Sequence changes in a minibinder designed against Maf

The target was the septum formation inhibitor Maf from Flavobacteriales, possibly a single domain of it: MLITADTIVWFNNSALGKPKNRNEAVNMIKYLSNNSHEVISSVCISTNKTQTIINESTKVYFEKLSDNDTTYYASNYDVLDRAGSYGIQDYIGYLGISRIDGCYNNVLGFPTSLFCKTINKMKL

The starting design was an 80-residue minibinder: MKIRIARSEEEAERLLEEARREGRDVIVLEDDGNALLFIYDDDGDDPVLVEIDARGMDEESLRRLAEEVAEIIRPALRRR

Co-folded model of the target and the binder:
């Protein structure tokens, strides 16, 4: 059985990618600041005979972030590997994210609640 | 169950061989922002493969997520 997952940050009708450098990371975080966006995961569950695809969206709300906090975060954390330039589990998550509507693990990169429901209904 | 994160290709090969024999470990291999999970079952020789976009996830969060995914999969495999 093979399971593949992909996660995007969706804002203003486009997907935000990984920043090319820390300056782009700062600009991207400022772009998300004082706004809400979606984190969307797609999971493909492949068996010998079937392929099942599930999708999960979680809405994430940022407070207004100061220039100092944004610069500090982008300079001291591993932001270059992250779509949207942030991780909810990090500094910016516990200081700057006020609310989520949906699955926390989906924001991390895997929608465990929906996955569990799906697997339990499947004939493996 | 142990969650074991490989830090090199050599360590990954060793850990995978150990997990194949013991059948309870989850081996995690990180590659370029993705995490590949090898989930062995008690009775299975072939692991379930899970590829996750780790999104720069720290080691603690990755271990927790890998454990949660394995806890979902293993019971489902046993019910087949």
């Amino acid at each position: 059985m093979l399971i593949t997952a992909d996660t995007i940050v969706w804002f203003n009708n486009s997907a935000l990618g990984k920043p090319k450098n820390r300056n782009e990371a700062v600009n991207m975080i400022k772009y998300l600041s004082n706004n809400s966006h979606e984190v969307i995961s797609s999971v493909c569950i492949s068996t010998n005979k079937t392929q099942t695809i599930i999708n999960e969206s979680t809405k994430v709300y940022f407070e207004k972030l100061s220039d100092n906090d944004t610069t500090y975060y982008a300079s001291n954390y591993d932001v270059l590997d992250r779509a949207g330039s942030y991780g909810i589990q990090d500094y910016i998550g516990y200081l700057g994210i006020s609310r989520i509507d949906g699955c926390y693990n989906n924001v991390l990169g895997f929608p465990t609640s929906l996955f569990c429901k799906t697997i339990n209904k499947m004939k493996l | 169950m142990k969650i074991r994160i490989a830090r090199s290709e050599e360590e990954a090969e060793r850990l995978l061989e150990e997990a194949r024999r013991e059948g309870r470990d989850v081996i995690v291999l990180e590659d370029d922002g993705n995490a590949l999970l090898f989930i062995y079952d008690d009775d299975g020789d072939d692991p379930v493969l899970v590829e996750i976009d780790a999104r720069g996830m720290d080691e603690e969060s990755l271990r927790r997520l890998a454990e949660e995914v394995a806890e979902i999969i293993r019971p489902a495999l046993r019910r087949r």

At the site, the binder's fourth strand paired with the target strand running from Met1 to Ala5. The following binder loop lay near target Arg82, Ala83 and Leu108, and the binder's second helix covered target Asn105, Phe110, Thr112, Phe115, Cys116 and Ile119. All structures and outcomes were computed, with the effect of each substitution judged from a predicted complex rather than measured. Each variant was compared with the parent sequence, meaning the best design up to that point.

The variant p.Leu49Gln/p.Ala76Asp reduced predicted binding. Binder residue 49, in the fourth strand, kept its backbone hydrogen bonds to target Met1 and Ile3. In the helix, Ala76 had rested against target Ile119, whereas Asp made no lasting contact. A carboxylate probably suited that nonpolar neighbour poorly, although the substitutions were not tested separately.

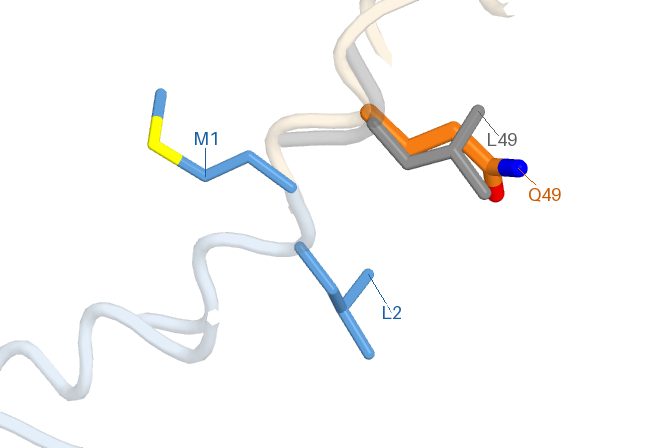
Binder p.Leu49Gln near target Met1 and Leu2, with the old side chain gray, the new one orange and target residues blue. In every panel, a dashed line is a polar contact in that particular model; the text goes by what most predictions agree on, which may be fewer bonds.

With p.Leu29Pro/p.Glu30Gly/p.Val69Ile, predicted binding was essentially unchanged. Binder positions 29 and 30, in the second strand, lay outside the interface, and helical Ile69 met target Phe110 as Val had. Small gains and losses of contact elsewhere had no net effect, and the parent sequence was retained.

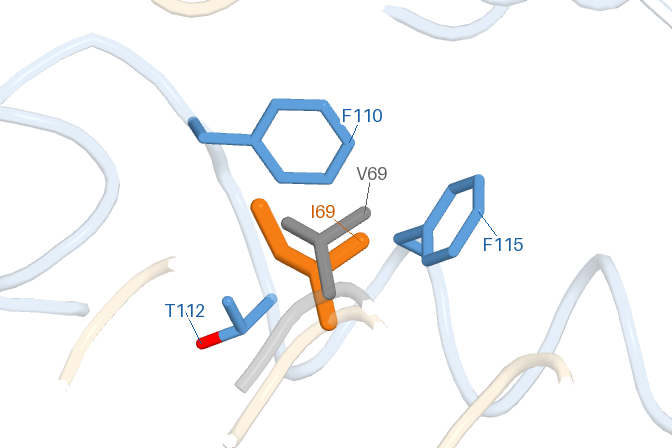
Binder p.Val69Ile beside target Phe110, Thr112 and Phe115.

Predicted affinity decreased sharply for p.Ile52Tyr/p.Arg55Glu/p.Ile72Gln. The binder's loop residue Arg55 had touched target Thr7 and formed hydrogen bonds with Arg82 and the backbone of Ala83, Tyr86 and Val107. Glu lost these and placed a negative charge beside target Asp81. In the binder helix, Gln72 kept target Phe115 and Cys116 but lost Thr112 and Ile119, while Tyr52 in the strand still met Phe110. Both the loop and helix changes were plausible causes.

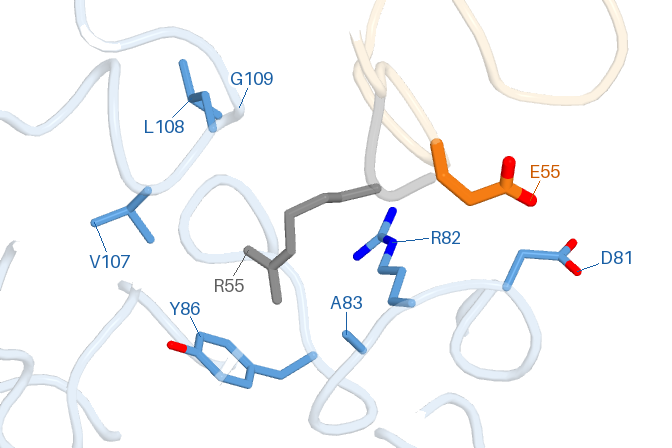
Binder p.Arg55Glu among target residues including Asp81, Arg82, Ala83, Tyr86 and Val107.

The substitution p.Glu68Lys left predicted binding about the same and was not kept. This position in the binder helix formed a hydrogen bond to target Asn105 with either side chain. An amide can both donate and accept hydrogen bonds, which may explain why the charge reversal was tolerated.

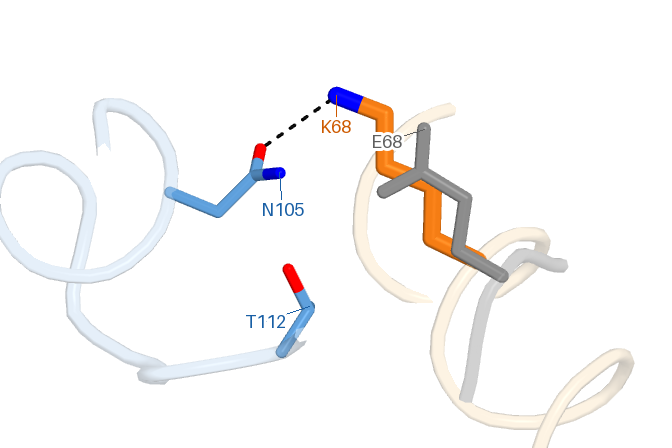
Binder p.Glu68Lys beside target Asn105 and Thr112.

For p.Glu22Arg, predicted affinity hardly changed, and the parent sequence stood. Neither side chain reached the target from this position in the binder's first helix.

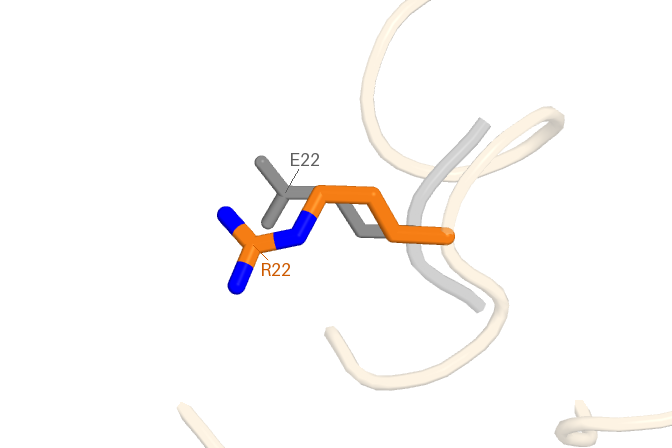
Binder p.Glu22Arg, with no target residue close enough to be drawn.

The substitution p.Ile72Val was expected to hurt binding. Val still touched target Phe115, Cys116 and Ile119 but no longer reached Thr112, and binder Val50 lost contact with target Phe110. Since only one methylene group had been removed, this largely nonpolar patch appeared to need close filling.

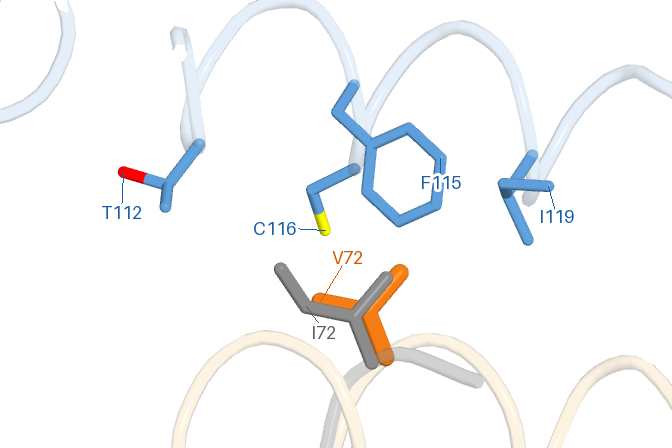
Binder p.Ile72Val against target Thr112, Phe115, Cys116 and Ile119.

The combination p.Glu51Asn/p.Asp53Asn/p.Ile72Glu greatly reduced predicted binding. The binder could not be placed reliably, so the new contacts were unknown. In the parent's strand, Glu51 had paired with target Ile3 and Ala5, and Asp53 had sat near target Asp6. Putting a charge into the nonpolar site of binder Ile72 was a likely, though unproven, cause.

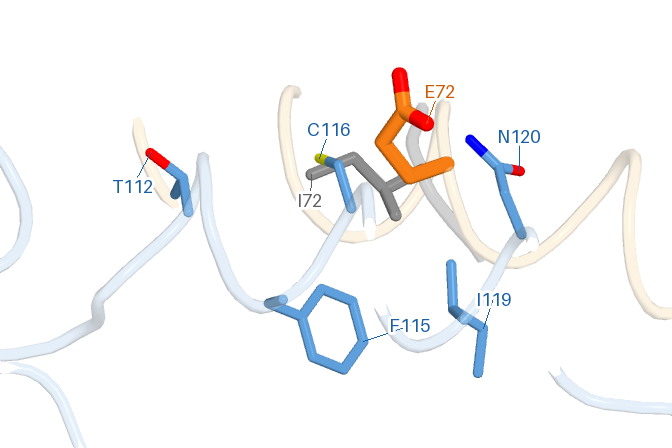
Binder p.Ile72Glu near target Thr112, Phe115, Cys116, Ile119 and Asn120.

With p.Asp53Pro, predicted binding was improved, and this variant became the parent sequence. Asp53, in the binder's fourth strand, had held a negative charge near target Asp6, whereas Pro fitted against Ala5, Asp6 and Thr7. Relief of repulsion and the fit of the rigid ring may both have contributed. Binder Asp32 also gained a hydrogen bond with target Lys18, although binder Glu51 lost its bond to target Ala5 and binder Ile52 eased away from Phe110.

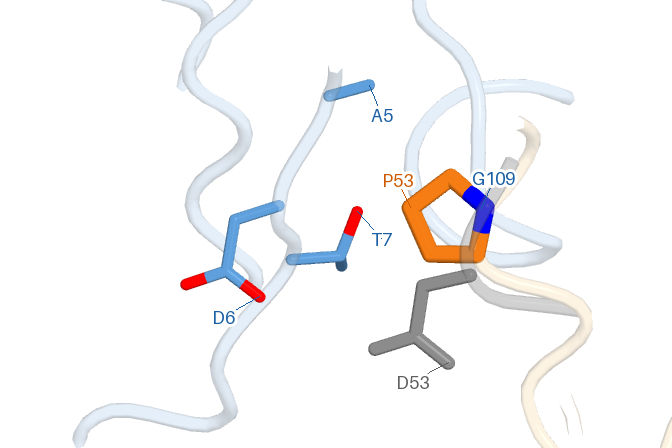
Binder p.Asp53Pro beside target Ala5, Asp6, Thr7 and Gly109.

A large decrease in predicted affinity followed p.Asp32His/p.Asp58Thr/p.Ile73Val. In the binder loops, His32 lost the hydrogen bond with target Lys18, while residue 58 only grazed target Gln89 before and after. In the helix, the shorter Val73 kept target Phe115 but lost Ile3, and neighbouring Ile72 lost target Ile119. Looser nonpolar packing may have contributed, but no single substitution could be blamed.

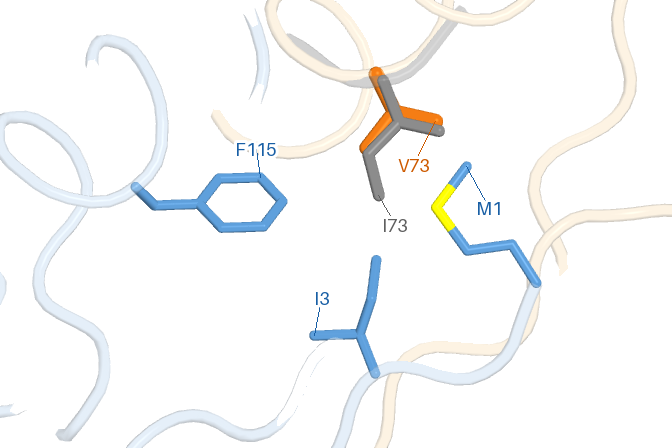
Binder p.Ile73Val near target Met1, Ile3 and Phe115.

The substitution p.Leu65Asn was expected to hurt binding severely. Leu65, in the binder helix, had lain against target Asn105 and Phe110, and with Asn no dependable arrangement of the complex emerged. A short polar amide was presumably a poor replacement for a hydrocarbon side chain covering an aromatic ring.

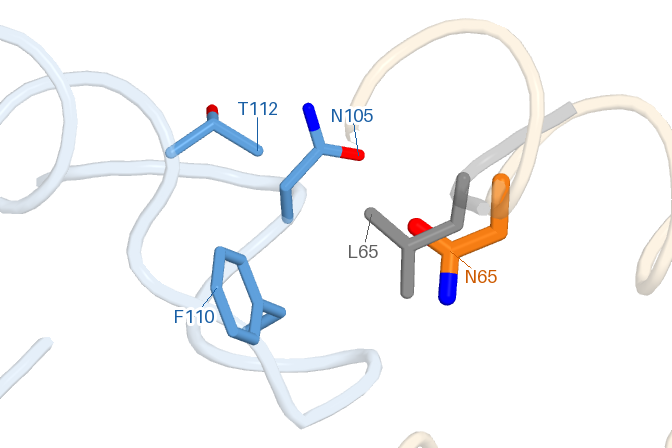
Binder p.Leu65Asn near target Asn105, Phe110 and Thr112.

Predicted affinity increased with p.Glu9Arg/p.Ile52Phe/p.Val69Ile, and all three substitutions were carried forward. Binder residue 9, in the first helix, made no target contact. Ile52 had only brushed target Phe110, but the larger Phe settled against it, and binder Ile69 maintained its contact with the same ring. Binder Glu51 regained its backbone bond to target Ala5, while binder Pro53 lost Ala5 and Thr7. Because p.Val69Ile had appeared earlier in a neutral variant, aromatic packing by Phe52 was the likelier explanation, though it was not isolated.

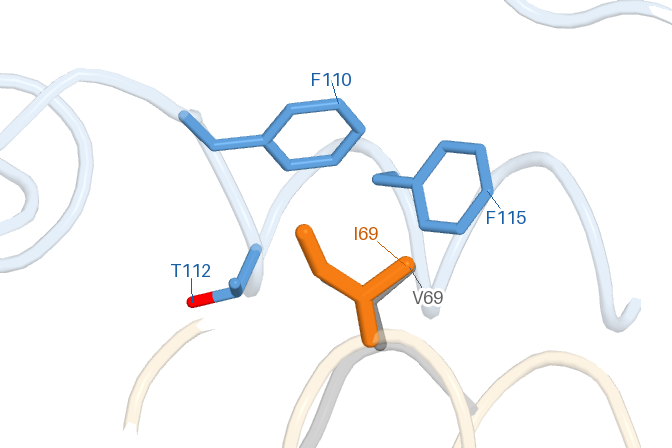
Binder p.Val69Ile near target Phe110, Thr112 and Phe115.

The variant p.Glu30Leu/p.Arg78Ala improved predicted binding and became the parent sequence. Neither binder position, one in the second strand and one in the second helix, had a stable target contact before or after. Binder Asp46 and Pro47 gained hydrogen bonds to the backbone of target Met1, extending the strand pairing, while binder Ile73 lost target Ile3. The contacts did not reveal how the substitutions produced this shift.

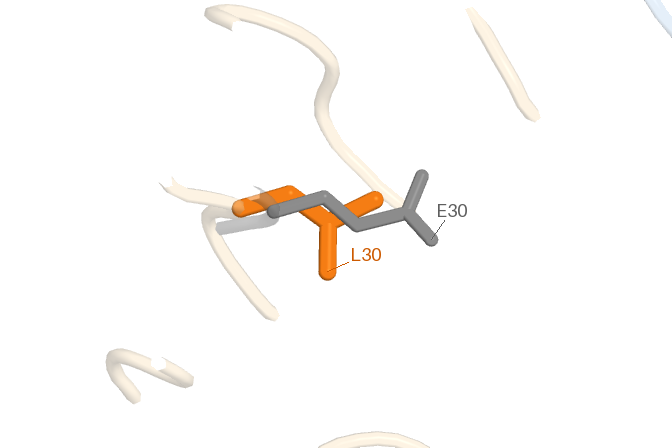
Binder p.Glu30Leu, with no target residue near enough to be shown.

With p.Glu51Ser/p.Ser61Gly, predicted affinity decreased. Binder Ser51 preserved the backbone bonds to target Ile3 and Ala5 and also touched Thr4, while Gly61 gave up a marginal contact with target Gln89. The bonds from binder Asp46 and Pro47 to target Met1 disappeared, as did the contact of binder Leu49 with target Leu2. Glycine may also have loosened the second helix.

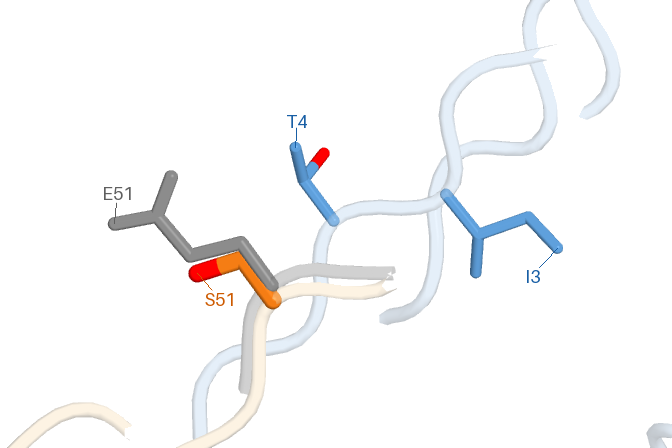
Binder p.Glu51Ser beside target Ile3 and Thr4.

The pair p.Asp46Glu/p.Phe52Ile reduced predicted binding. The longer Glu46 lost the binder loop's hydrogen bond to the backbone of target Met1 and merely skimmed target Asn48. Binder Ile52 still met target Phe110, but binder Val50 no longer did. The result was consistent with a preference for Phe52, although the lost hydrogen bond could equally have explained it.

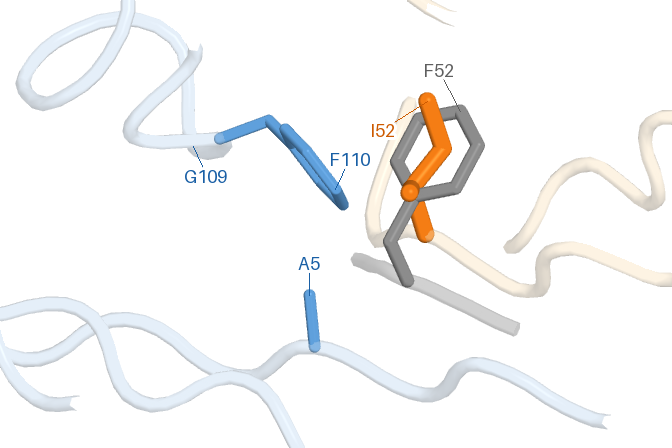
Binder p.Phe52Ile near target Ala5, Gly109 and Phe110.

The substitution p.Arg55Val was expected to hurt binding. Binder Arg55 had touched target Thr7 and formed hydrogen bonds with Arg82 and the backbone of Ala83 and Val107, whereas Val only leaned against target Asp81. Together with the earlier Glu variant, this suggested that the site favored a long, positively charged hydrogen bond donor.

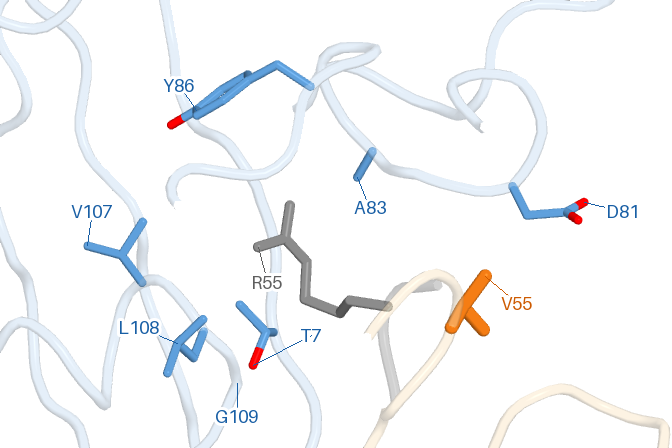
Binder p.Arg55Val among target residues including Thr7, Asp81, Ala83 and Val107.

For p.Ile72Met/p.Ala76Ile, predicted binding was reduced. Binder Met72 kept target Thr112, Phe115 and Cys116 but lost Ile119. Binder Ile76 made firm contact with target Ile119 and Leu124, which Ala had scarcely reached. That added contact was not enough, perhaps because flexible Met fitted less well than branched Ile, or because the two side chains crowded one another.

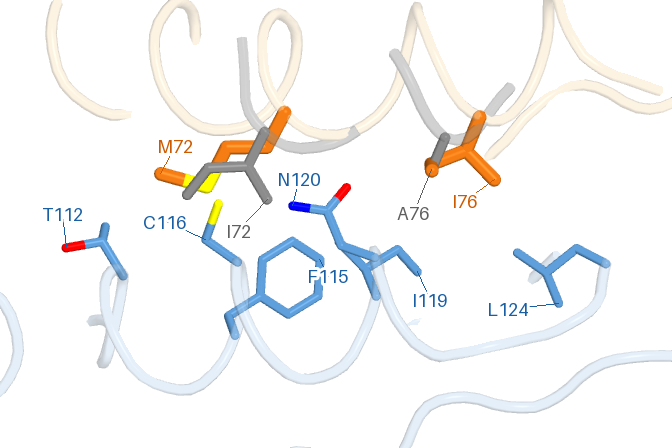
Binder p.Ile72Met/p.Ala76Ile beside target Thr112, Phe115, Cys116, Ile119 and Leu124.

The best design overall carried p.Glu9Arg/p.Glu30Leu/p.Ile52Phe/p.Asp53Pro/p.Val69Ile/p.Arg78Ala. Its predicted binding was greatly improved over the starting design, and its interface was modelled with confidence.

Its sequence was: MKIRIARSREEAERLLEEARREGRDVIVLLDDGNALLFIYDDDGDDPVLVEFPARGMDEESLRRLAEEIAEIIRPALARR

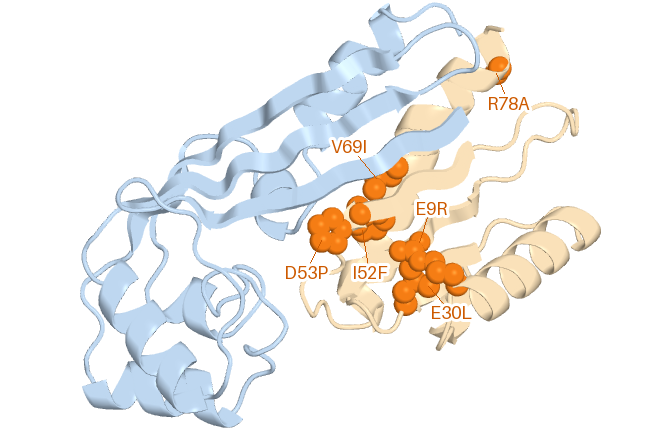
The whole final complex, with the target pale blue, the binder pale orange and side chains that differ from the start as orange spheres.

The predictions favored a binder that paired its backbone with target Met1, Ile3 and Ala5 through residues 47, 49 and 51, supported by Asp46. They also favored nonpolar cover for target Phe110 from binder Val50, Leu65, Ile69 and, more tentatively, an aromatic residue at 52. Ile was preferred at binder position 72, against target Thr112, Phe115, Cys116 and Ile119, with Ile73 alongside it on Phe115. Binder position 55 called for Arg to bond with the target backbone, and Pro was favored over Asp at 53, while position 68 accepted either Glu or Lys opposite target Asn105. The features to avoid were acidic side chains near target Asp6 or Asp81, polar residues at binder positions 65 and 72, and shortening of Ile72. Both variants that replaced binder Ala76 also had lower predicted affinity, although each carried another substitution.